Interviewer: The target is the antitoxin subunit of a toxin-antitoxin system from Candidatus Acidulodesulfobacterales: MDDGHELDVNRLKLLNYIEECDRHIVKIKHALSKMENFMPLTLADYRSLSEDDKEHIDQLIFRYSKLQDVMGERLFTSILKNLKENFDNKPFRDLIDRLEKLEIIESANDWDELRKSRNILSHEYSSEENELVMNINTVYEKLVPKIFSIYDKIIFYIENNIKLD

The starting binder is a nanobody, numbered sequentially along its chain: EVQLQASGGGLVQAGGSLRLSCAASRSLLQFLLMGWYRQAPGKQRELVASIMRLGVTNYPDSVKGRFAISRDNAENTVYLQMNSLKPEDTAVYYCNTELAGGEEFWGQGTQVTVSS

In silico complex, binder last:
């Protein structure tokens, strides 16, 4: 068994997931910069947006969802694998509780709130415009700043505890 | 506490080259973005080069093809290679770093003066 080779592979996978997250973050920041002129939205403002402005909103929601997916489905388990802990067959709650205990994230409950909030985006895109506007404002004002804060803390932990390059 | 130490400025004739250095007190890989800005007297500070954690670089048209940003992650140092310098490149140059969440850290400036 080549433990040194397996650790090298796990480190490379971790780097790849960080790169994926960074790409989503760059696209989120670009969308935020294009939305700055009209956020926060009212229903009236939403109804008067150009198609280009609506495309920026779509990019924000899409990339936020992808960032959350990569973090929860790939990045978290990859961090623990690089600490020699395997959570592949464990409930997701056990995974985020372990990250909290190691102080990689501040609060497992904060992550659960992000996951629950993501569901409002996938189910509500066309049902009621007022609810859609509220959801867009929530992503822009609360969810994006929160996931970025979580991500920066994770990167800080990785850089102090795992070699990246 | 993030400390950035910029150096390498000086006086150079037009057409010449300089290399600026910015040493960070922490791993560069902690930051989403690293960059160089400049400010000439009476003008606003402007971006002249940035490099992402990914390695993607960005330059305004005024310096594209003449300036190159790079980094040495092992030495926690960001570089700006400035070639084909012009008198209008005269400015105080600042390095910075930025987190995904938007918090920025700035170095002290280093003066670059390009004579005719």
């Amino acid at each position: 068994m080549d433990d040194g080779h397996e650790l090298d592979v796990n480190r490379l996978k971790l780097l790849n997931y960080i790169e994926e997250c960074d790409r989503h973050i760059v696209k989120i920041k670009h969308a935020l910069s294009k939305m700055e002129n009209f956020m926060p939205l009212t229903l009236a403002d939403y109804r008067s947006l150009s198609e280009d402005d609506k495309e920026h909103i779509d990019q924000l929601i899409f990339r936020y969802s992808k960032l959350q997916d990569v973090m929860g489905e790939r990045l978290f388990t990859s961090i623990l694998k690089n600490l020699k802990e395997n959570f592949d067959n464990k409930p997701f709650r056990d995974l985020i509780d372990r990250l909290e205990k190691l102080e990689i994230i501040e609060s497992a409950n904060d992550w659960d709130e992000l996951r629950k909030s993501r569901n409002i985006l996938s189910h509500e895109y066309s049902s009621e415009e007022n609810e859609l506007v509220m959801n867009i404002n929530t992503v822009y004002e609360k969810l994006v700043p929160k996931i970025f804060s979580i991500y920066d803390k994770i990167i800080f932990y990785i850089e102090n505890n795992i070699k990246l390059d | 506490e993030v400390q950035l130490q910029a150096s390498g400025g000086g006086l150079v004739q037009a057409g010449g080259s300089l290399r600026l250095s910015c040493a960070a007190s922490r791993s560069l890989l902690q930051f989403l973005l690293m960059g160089w800005y400049r400010q000439a007297p009476g003008k606003q500070r402007e971006l002249v080069a940035s490099i992402m954690r990914l390695g993607v670089t960005n330059y305004p048209d005024s310096v594209k093809g003449r300036f190159a940003i790079s980094r040495d992650n092992a030495e926690n140092t960001v570089y700006l290679q400035m070639n084909s310098l012009k008198p209008e490149d005269t400015a105080v140059y600042y390095c910075n770093t930025e987190l995904a969440g938007g918090e920025e850290f700035w170095g002290q400036g280093t003066q670059v003066t390009v004579s005719s």

Designer: All structures and outcomes here are computed predictions, not measurements.

Interviewer: The first step is L32H with R53H. Binder Leu32, in CDR1, rests on target Asp22 and Lys29; Arg53, in CDR2, forms a salt bridge with target Asp22 and touches Ile155. Better, worse or a tie?

Designer: Predicted to be far worse, with no reliable pose. Histidine is shorter than arginine and mostly neutral, so it probably cannot keep the bridge, though either edit could be responsible.

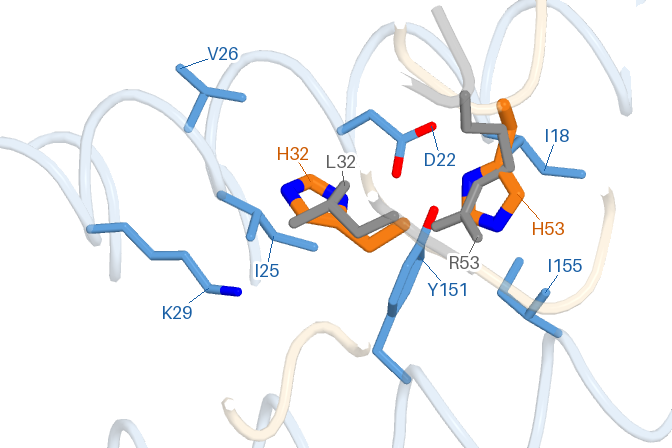
R53H and L32H, with old side chains gray, new ones orange, and target residues including Asp22, Lys29 and Ile155 blue. These views use one predicted model apiece and draw its polar contacts as dashes; the text goes by what most predictions agree on, which may be fewer bonds.

Interviewer: R53D and E98L replace that arginine and CDR3's Glu98, which pairs with target Lys29. Is the complex more or less stable?

Designer: Far less stable in the prediction, and the binder's placement is uncertain. Both salt bridges lose their binder partner, and the new aspartate likely repels target Asp22.

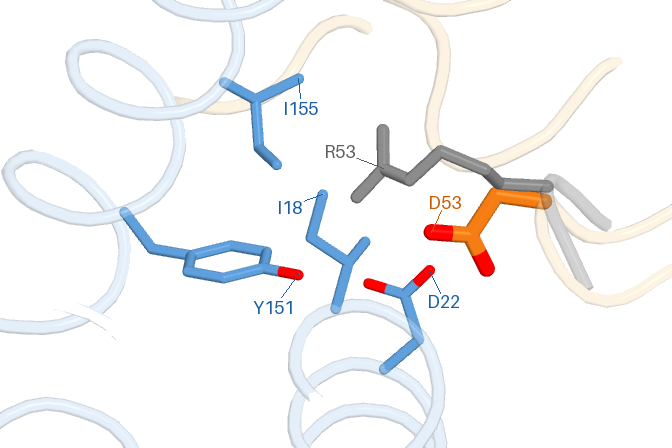
R53D laid onto the baseline pose, near target Asp22 and Ile155.

Interviewer: S27N changes CDR1's Ser27, hydrogen-bonded to target Glu159, while L32W enlarges the leucine on target Asp22 and Lys29. Tighter or looser binding?

Designer: Neither; predicted binding is about equal, so the baseline stays. Binder Asn27 keeps the bond, Trp32 adds target Ile25 and Val26, and binder Arg26 meets target Phe156. But binder Glu98 loses its bridge and Ala100 leaves target Ile25, perhaps cancelling the gains.

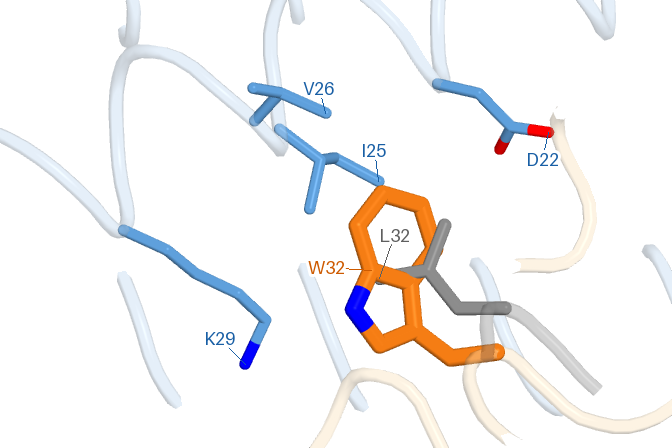
L32W beside target Asp22, Ile25, Val26 and Lys29.

Interviewer: How would you tag L32F with R53S, replacing two binder residues that meet target Asp22?

Designer: Far worse, as computed, with no dependable pose. Since position 32 can accommodate tryptophan, I suspect the serine, which has neither arginine's reach nor its charge.

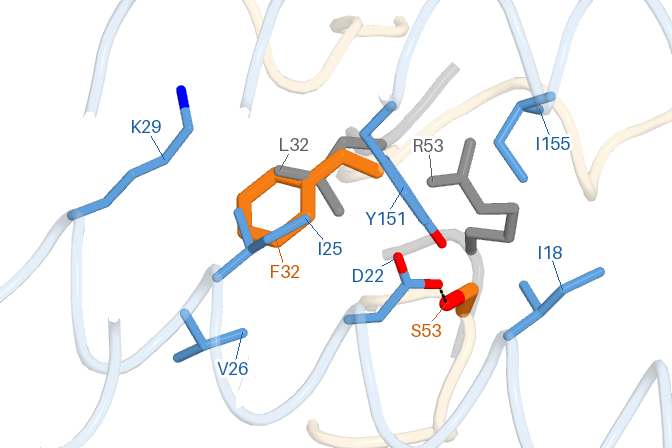
L32F and R53S near target Asp22, Val26 and Ile155.

Interviewer: R53G removes the side chain bridging to target Asp22, and G102N changes a CDR3 glycine that grazes target Lys29. What happens to stability?

Designer: It is predicted to fall steeply, and no clear binding arrangement emerges. Glycine supplies neither charge nor side-chain packing and may loosen CDR2; the asparagine's share cannot be separated.

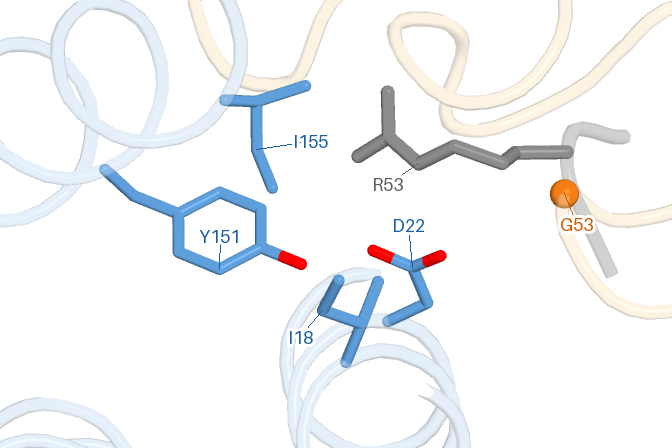
R53G near target Ile18, Asp22 and Ile155.

Interviewer: Take L54N with A100G. CDR2's Leu54 lies against target Glu19, Asp22 and Arg23. CDR3's Ala100 touches target Ile25 and makes backbone hydrogen bonds to Lys29 and Asp152. Tighter or looser?

Designer: Much looser, by prediction. Binder Asn54 retains only target Glu19, now with a hydrogen bond, and Gly100 only its bond to target Asp152. Binder Leu32 gains target Val26, but the lost nonpolar packing probably outweighs that.

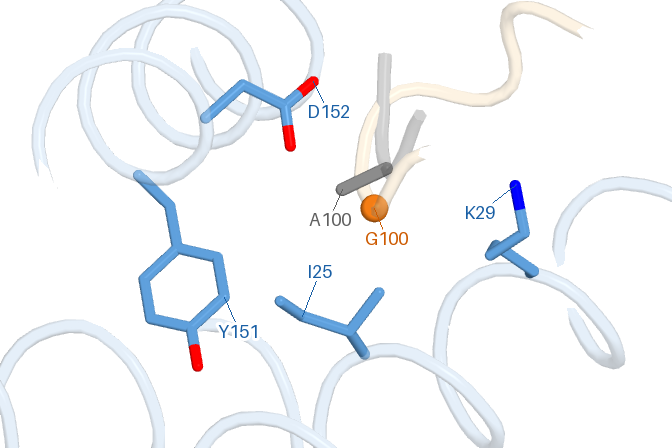
A100G beside target Ile25, Lys29 and Asp152.

Interviewer: R53Q replaces the partner of target Asp22, and G101D changes a CDR3 glycine with a backbone hydrogen bond to target Asp152. Better, worse or a tie?

Designer: Computed as far worse, without a trustworthy pose. Glutamine cannot form a salt bridge, and the added aspartate may be repelled by target Asp152.

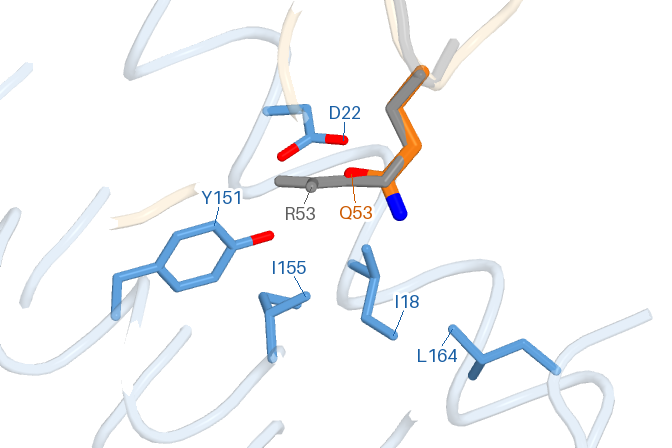
R53Q laid onto the baseline pose, near target Asp22 and Tyr151.

Interviewer: Q30L changes CDR1's Gln30, which rests on target Phe156 and Glu159. With it, G101V replaces the glycine bonded to target Asp152. More or less stable?

Designer: More stable, as modelled, and both edits enter the baseline. Binder Leu30 keeps the same neighbours, while Val101 keeps the backbone bond and adds target Phe148 and Ser149. Binder Ser27 also settles against target Glu159. Nonpolar side chains plausibly suit the two phenylalanines, though neither edit earns the credit alone.

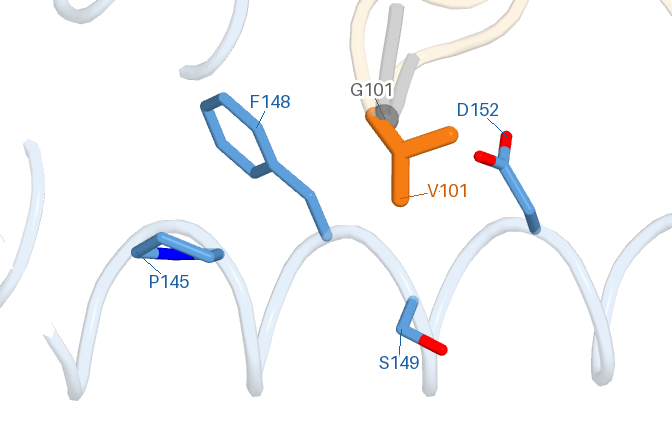
G101V beside target Pro145, Phe148, Ser149 and Asp152.

Interviewer: Next come V56G and L99T. CDR2's Val56 only brushes target Glu19, as CDR3's Leu99 does target Lys29 and Asp152. Tighter or looser than the new baseline?

Designer: Predicted to be tighter, so both carry forward. Binder Gly56 has no lasting target contact, and Thr99 remains marginal. The contacts don't explain this gain.

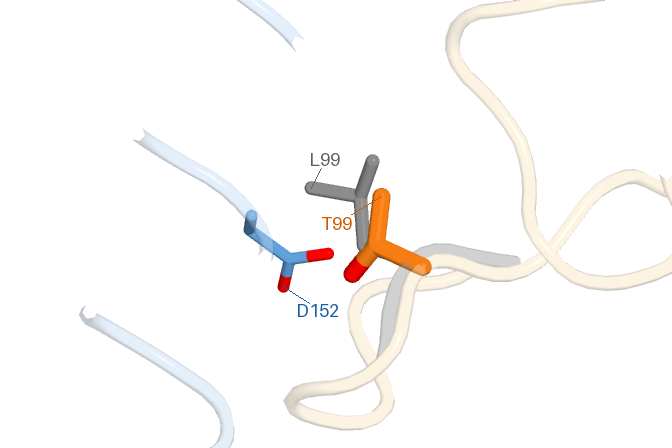
L99T near target Asp152.

Interviewer: L54N now comes with T99H. In this baseline, binder Leu54 sits against target Leu15, Ile18 and Glu19, while binder Thr99 skims target Lys29 and Asp152. Your tag?

Designer: Far worse in the prediction. Binder Asn54 holds only target Glu19, His99 leans on target Asp152, and binder Met52 loses target Arg23. Both L54N variants fare badly, suggesting this patch prefers a hydrophobic side chain, although neither isolates the edit.

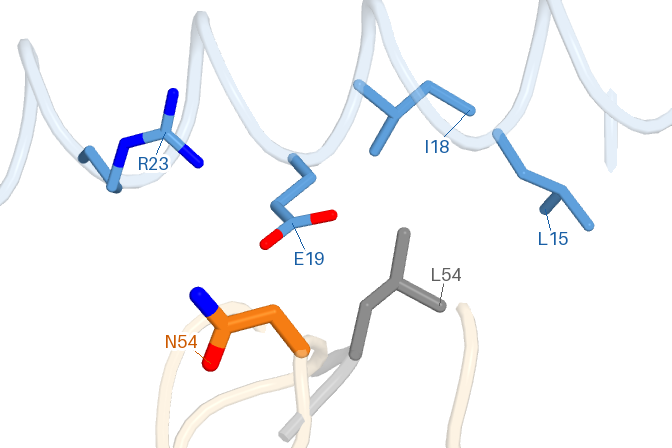
L54N beside target Leu15, Ile18, Glu19 and Arg23.

Interviewer: What about S27N with L29F? Both CDR1 residues touch target Glu159, the serine through a hydrogen bond, and the leucine also meets target Leu164. Does stability rise or fall?

Designer: Modelled stability is about equal, so neither is kept. Binder Asn27 preserves the bond, and Phe29 additionally reaches target Ile18, Ile155 and Ile158. The ring seems to fit, but broader contact brings no clear gain.

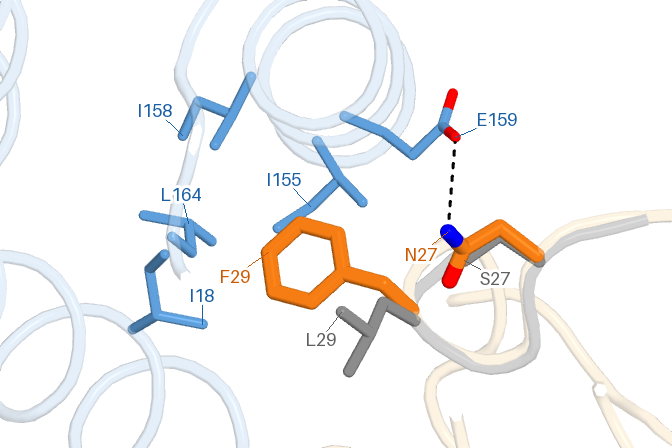
L29F and S27N near target Ile155, Ile158, Glu159 and Leu164.

Interviewer: S27Y replaces the serine bonded to target Glu159, and V101I enlarges the valine on target Phe148, Ser149 and Asp152. Tighter or looser?

Designer: Looser, as computed. Binder Tyr27 makes no steady contact. Binder Ile101 keeps the backbone bond, but its packing shifts to target Pro145 and Phe148. The lost bond to target Glu159 is a plausible cause, as is that shift.

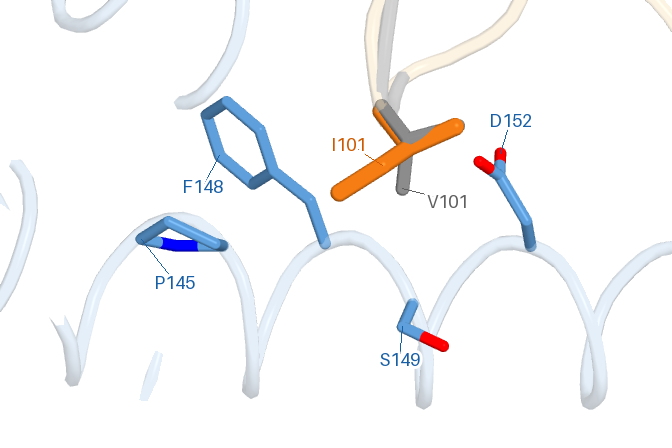
V101I beside target Pro145, Phe148 and Asp152.

Interviewer: L29F changes the leucine on target Glu159 and Leu164, and V101T changes that same valine by target Phe148. Better, worse or a tie?

Designer: A predicted tie, leaving the baseline unchanged. Binder Phe29 again reaches the target isoleucines. Binder Thr101 keeps target Phe148, Ser149 and the backbone bond, and both it and Thr99 gain hydrogen bonds to target Asp152. Threonine resembles valine in shape, and the new bonds may merely repay the cost of shedding water.

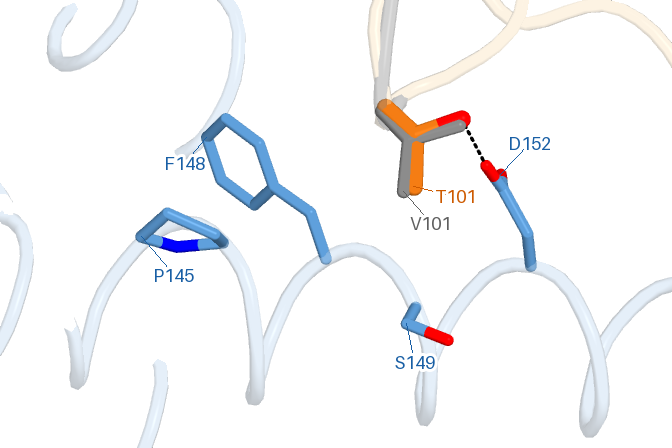
V101T beside target Phe148, Ser149 and Asp152.

Interviewer: L29K puts a charge where leucine meets target Glu159 and Leu164, and R53D reverses the charge facing target Asp22. More or less stable?

Designer: The complex is expected to be far less stable, and its pose is unresolved. As with the earlier R53D variant, repulsion between acids is a likely reason; the lysine may also cost packing.

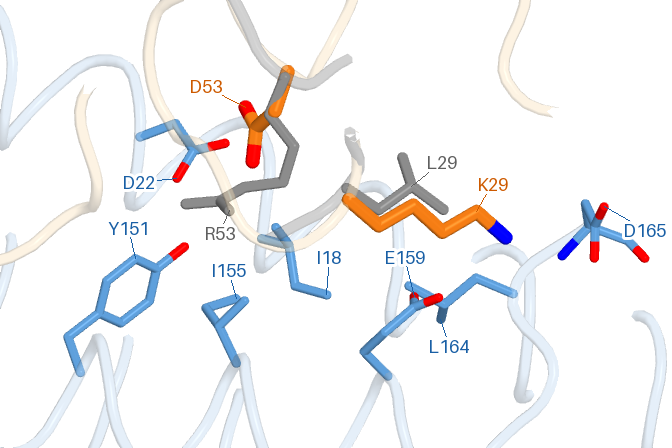
R53D and L29K laid onto the baseline pose, near target Asp22, Glu159 and Leu164.

Interviewer: R53K swaps the arginine on target Asp22 and Ile155, and G102Y replaces the glycine that grazes target Lys29. Tighter or looser?

Designer: Predicted to be far looser. Binder Lys53 keeps the salt bridge but trades target Ile155 for Ile18. Binder Lys53, Leu54 and Thr99 gain hydrogen bonds, yet Met52 loses target Val26 and Leu54 loses target Ile18. Arginine's shape may matter as well as its charge, although the tyrosine could also be responsible.

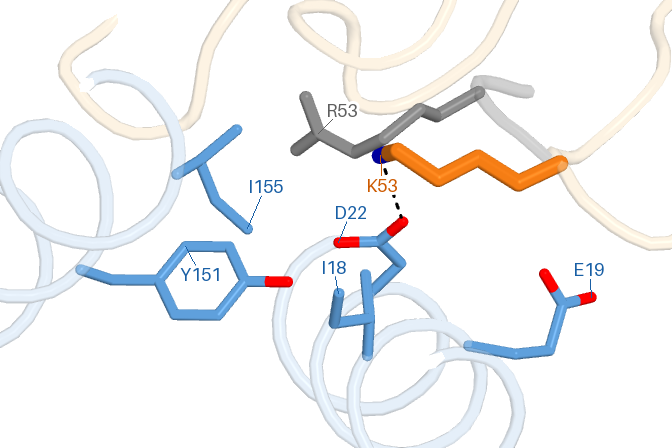
R53K beside target Ile18, Glu19, Asp22 and Ile155.

Interviewer: L33I changes CDR1's Leu33, on target Val26. A100N replaces the alanine that touches target Ile25 and Phe148 and makes backbone bonds to Lys29 and Asp152. Which tag applies?

Designer: Far worse, as modelled. Binder Ile33 loses steady contact. Binder Asn100 keeps its bond to target Lys29 and hydrogen-bonds to Asp152, but its packing moves to target Tyr151 and Asp152. Binder Val101 loses target Ser149 and its backbone bond. Asparagine may crowd a space that suits alanine.

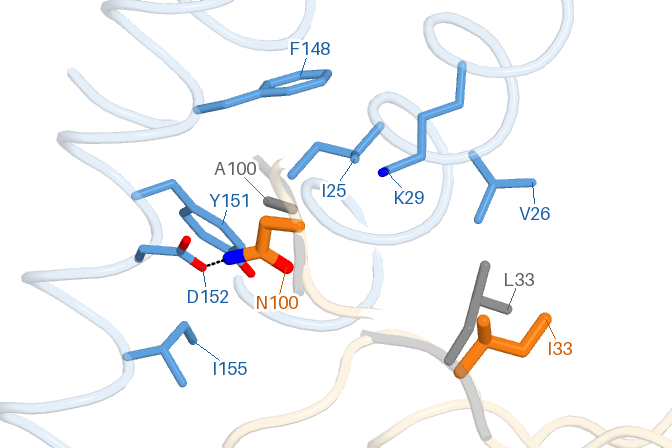
A100N and L33I near target Ile25, Val26, Tyr151 and Asp152.

Interviewer: Which design is best overall?

Designer: The one carrying Q30L, V56G, L99T and G101V, predicted to bind far better than the start, with a confidently modelled interface: EVQLQASGGGLVQAGGSLRLSCAASRSLLLFLLMGWYRQAPGKQRELVASIMRLGGTNYPDSVKGRFAISRDNAENTVYLQMNSLKPEDTAVYYCNTETAVGEEFWGQGTQVTVSS

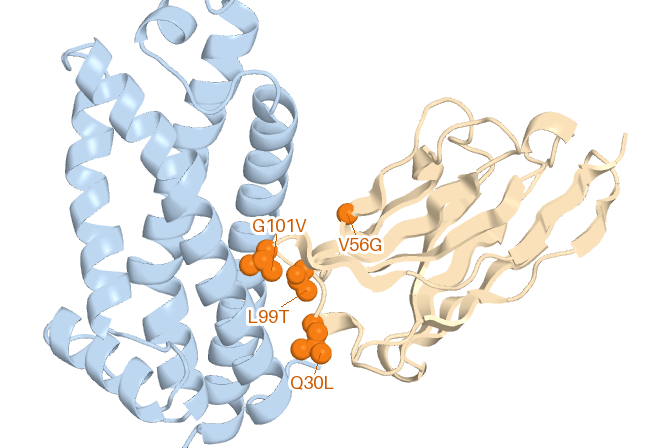
The final complex, with the target pale blue, the binder pale orange and side chains that differ from the start as orange spheres.

Interviewer: What does this target want from a binder?

Designer: The predictions favor a charged anchor amid nonpolar packing on the target's helices, though paired edits make each assignment an inference. Keep binder Arg53 against target Asp22: every variant replacing it fares far worse, even with lysine. Keep binder Leu54 on target Leu15 and Ile18, and Leu32, Leu33 and Met52 around target Val26.

In CDR3, they favor small Ala100 and compact Val101 by target Phe148, both with backbone bonds to target Asp152, while Glu98 pairs with target Lys29. In CDR1, they favor Leu30 on target Phe156 and a small hydrogen-bonding residue at 27 for target Glu159. Binder Gly56 and Thr99 help as a pair for unclear reasons, and Phe29, Trp32 and Thr101 appear tolerated. Avoid acids facing target Asp22 or Asp152, asparagine at binder position 54, glycine or asparagine at 100, and tyrosine at 27.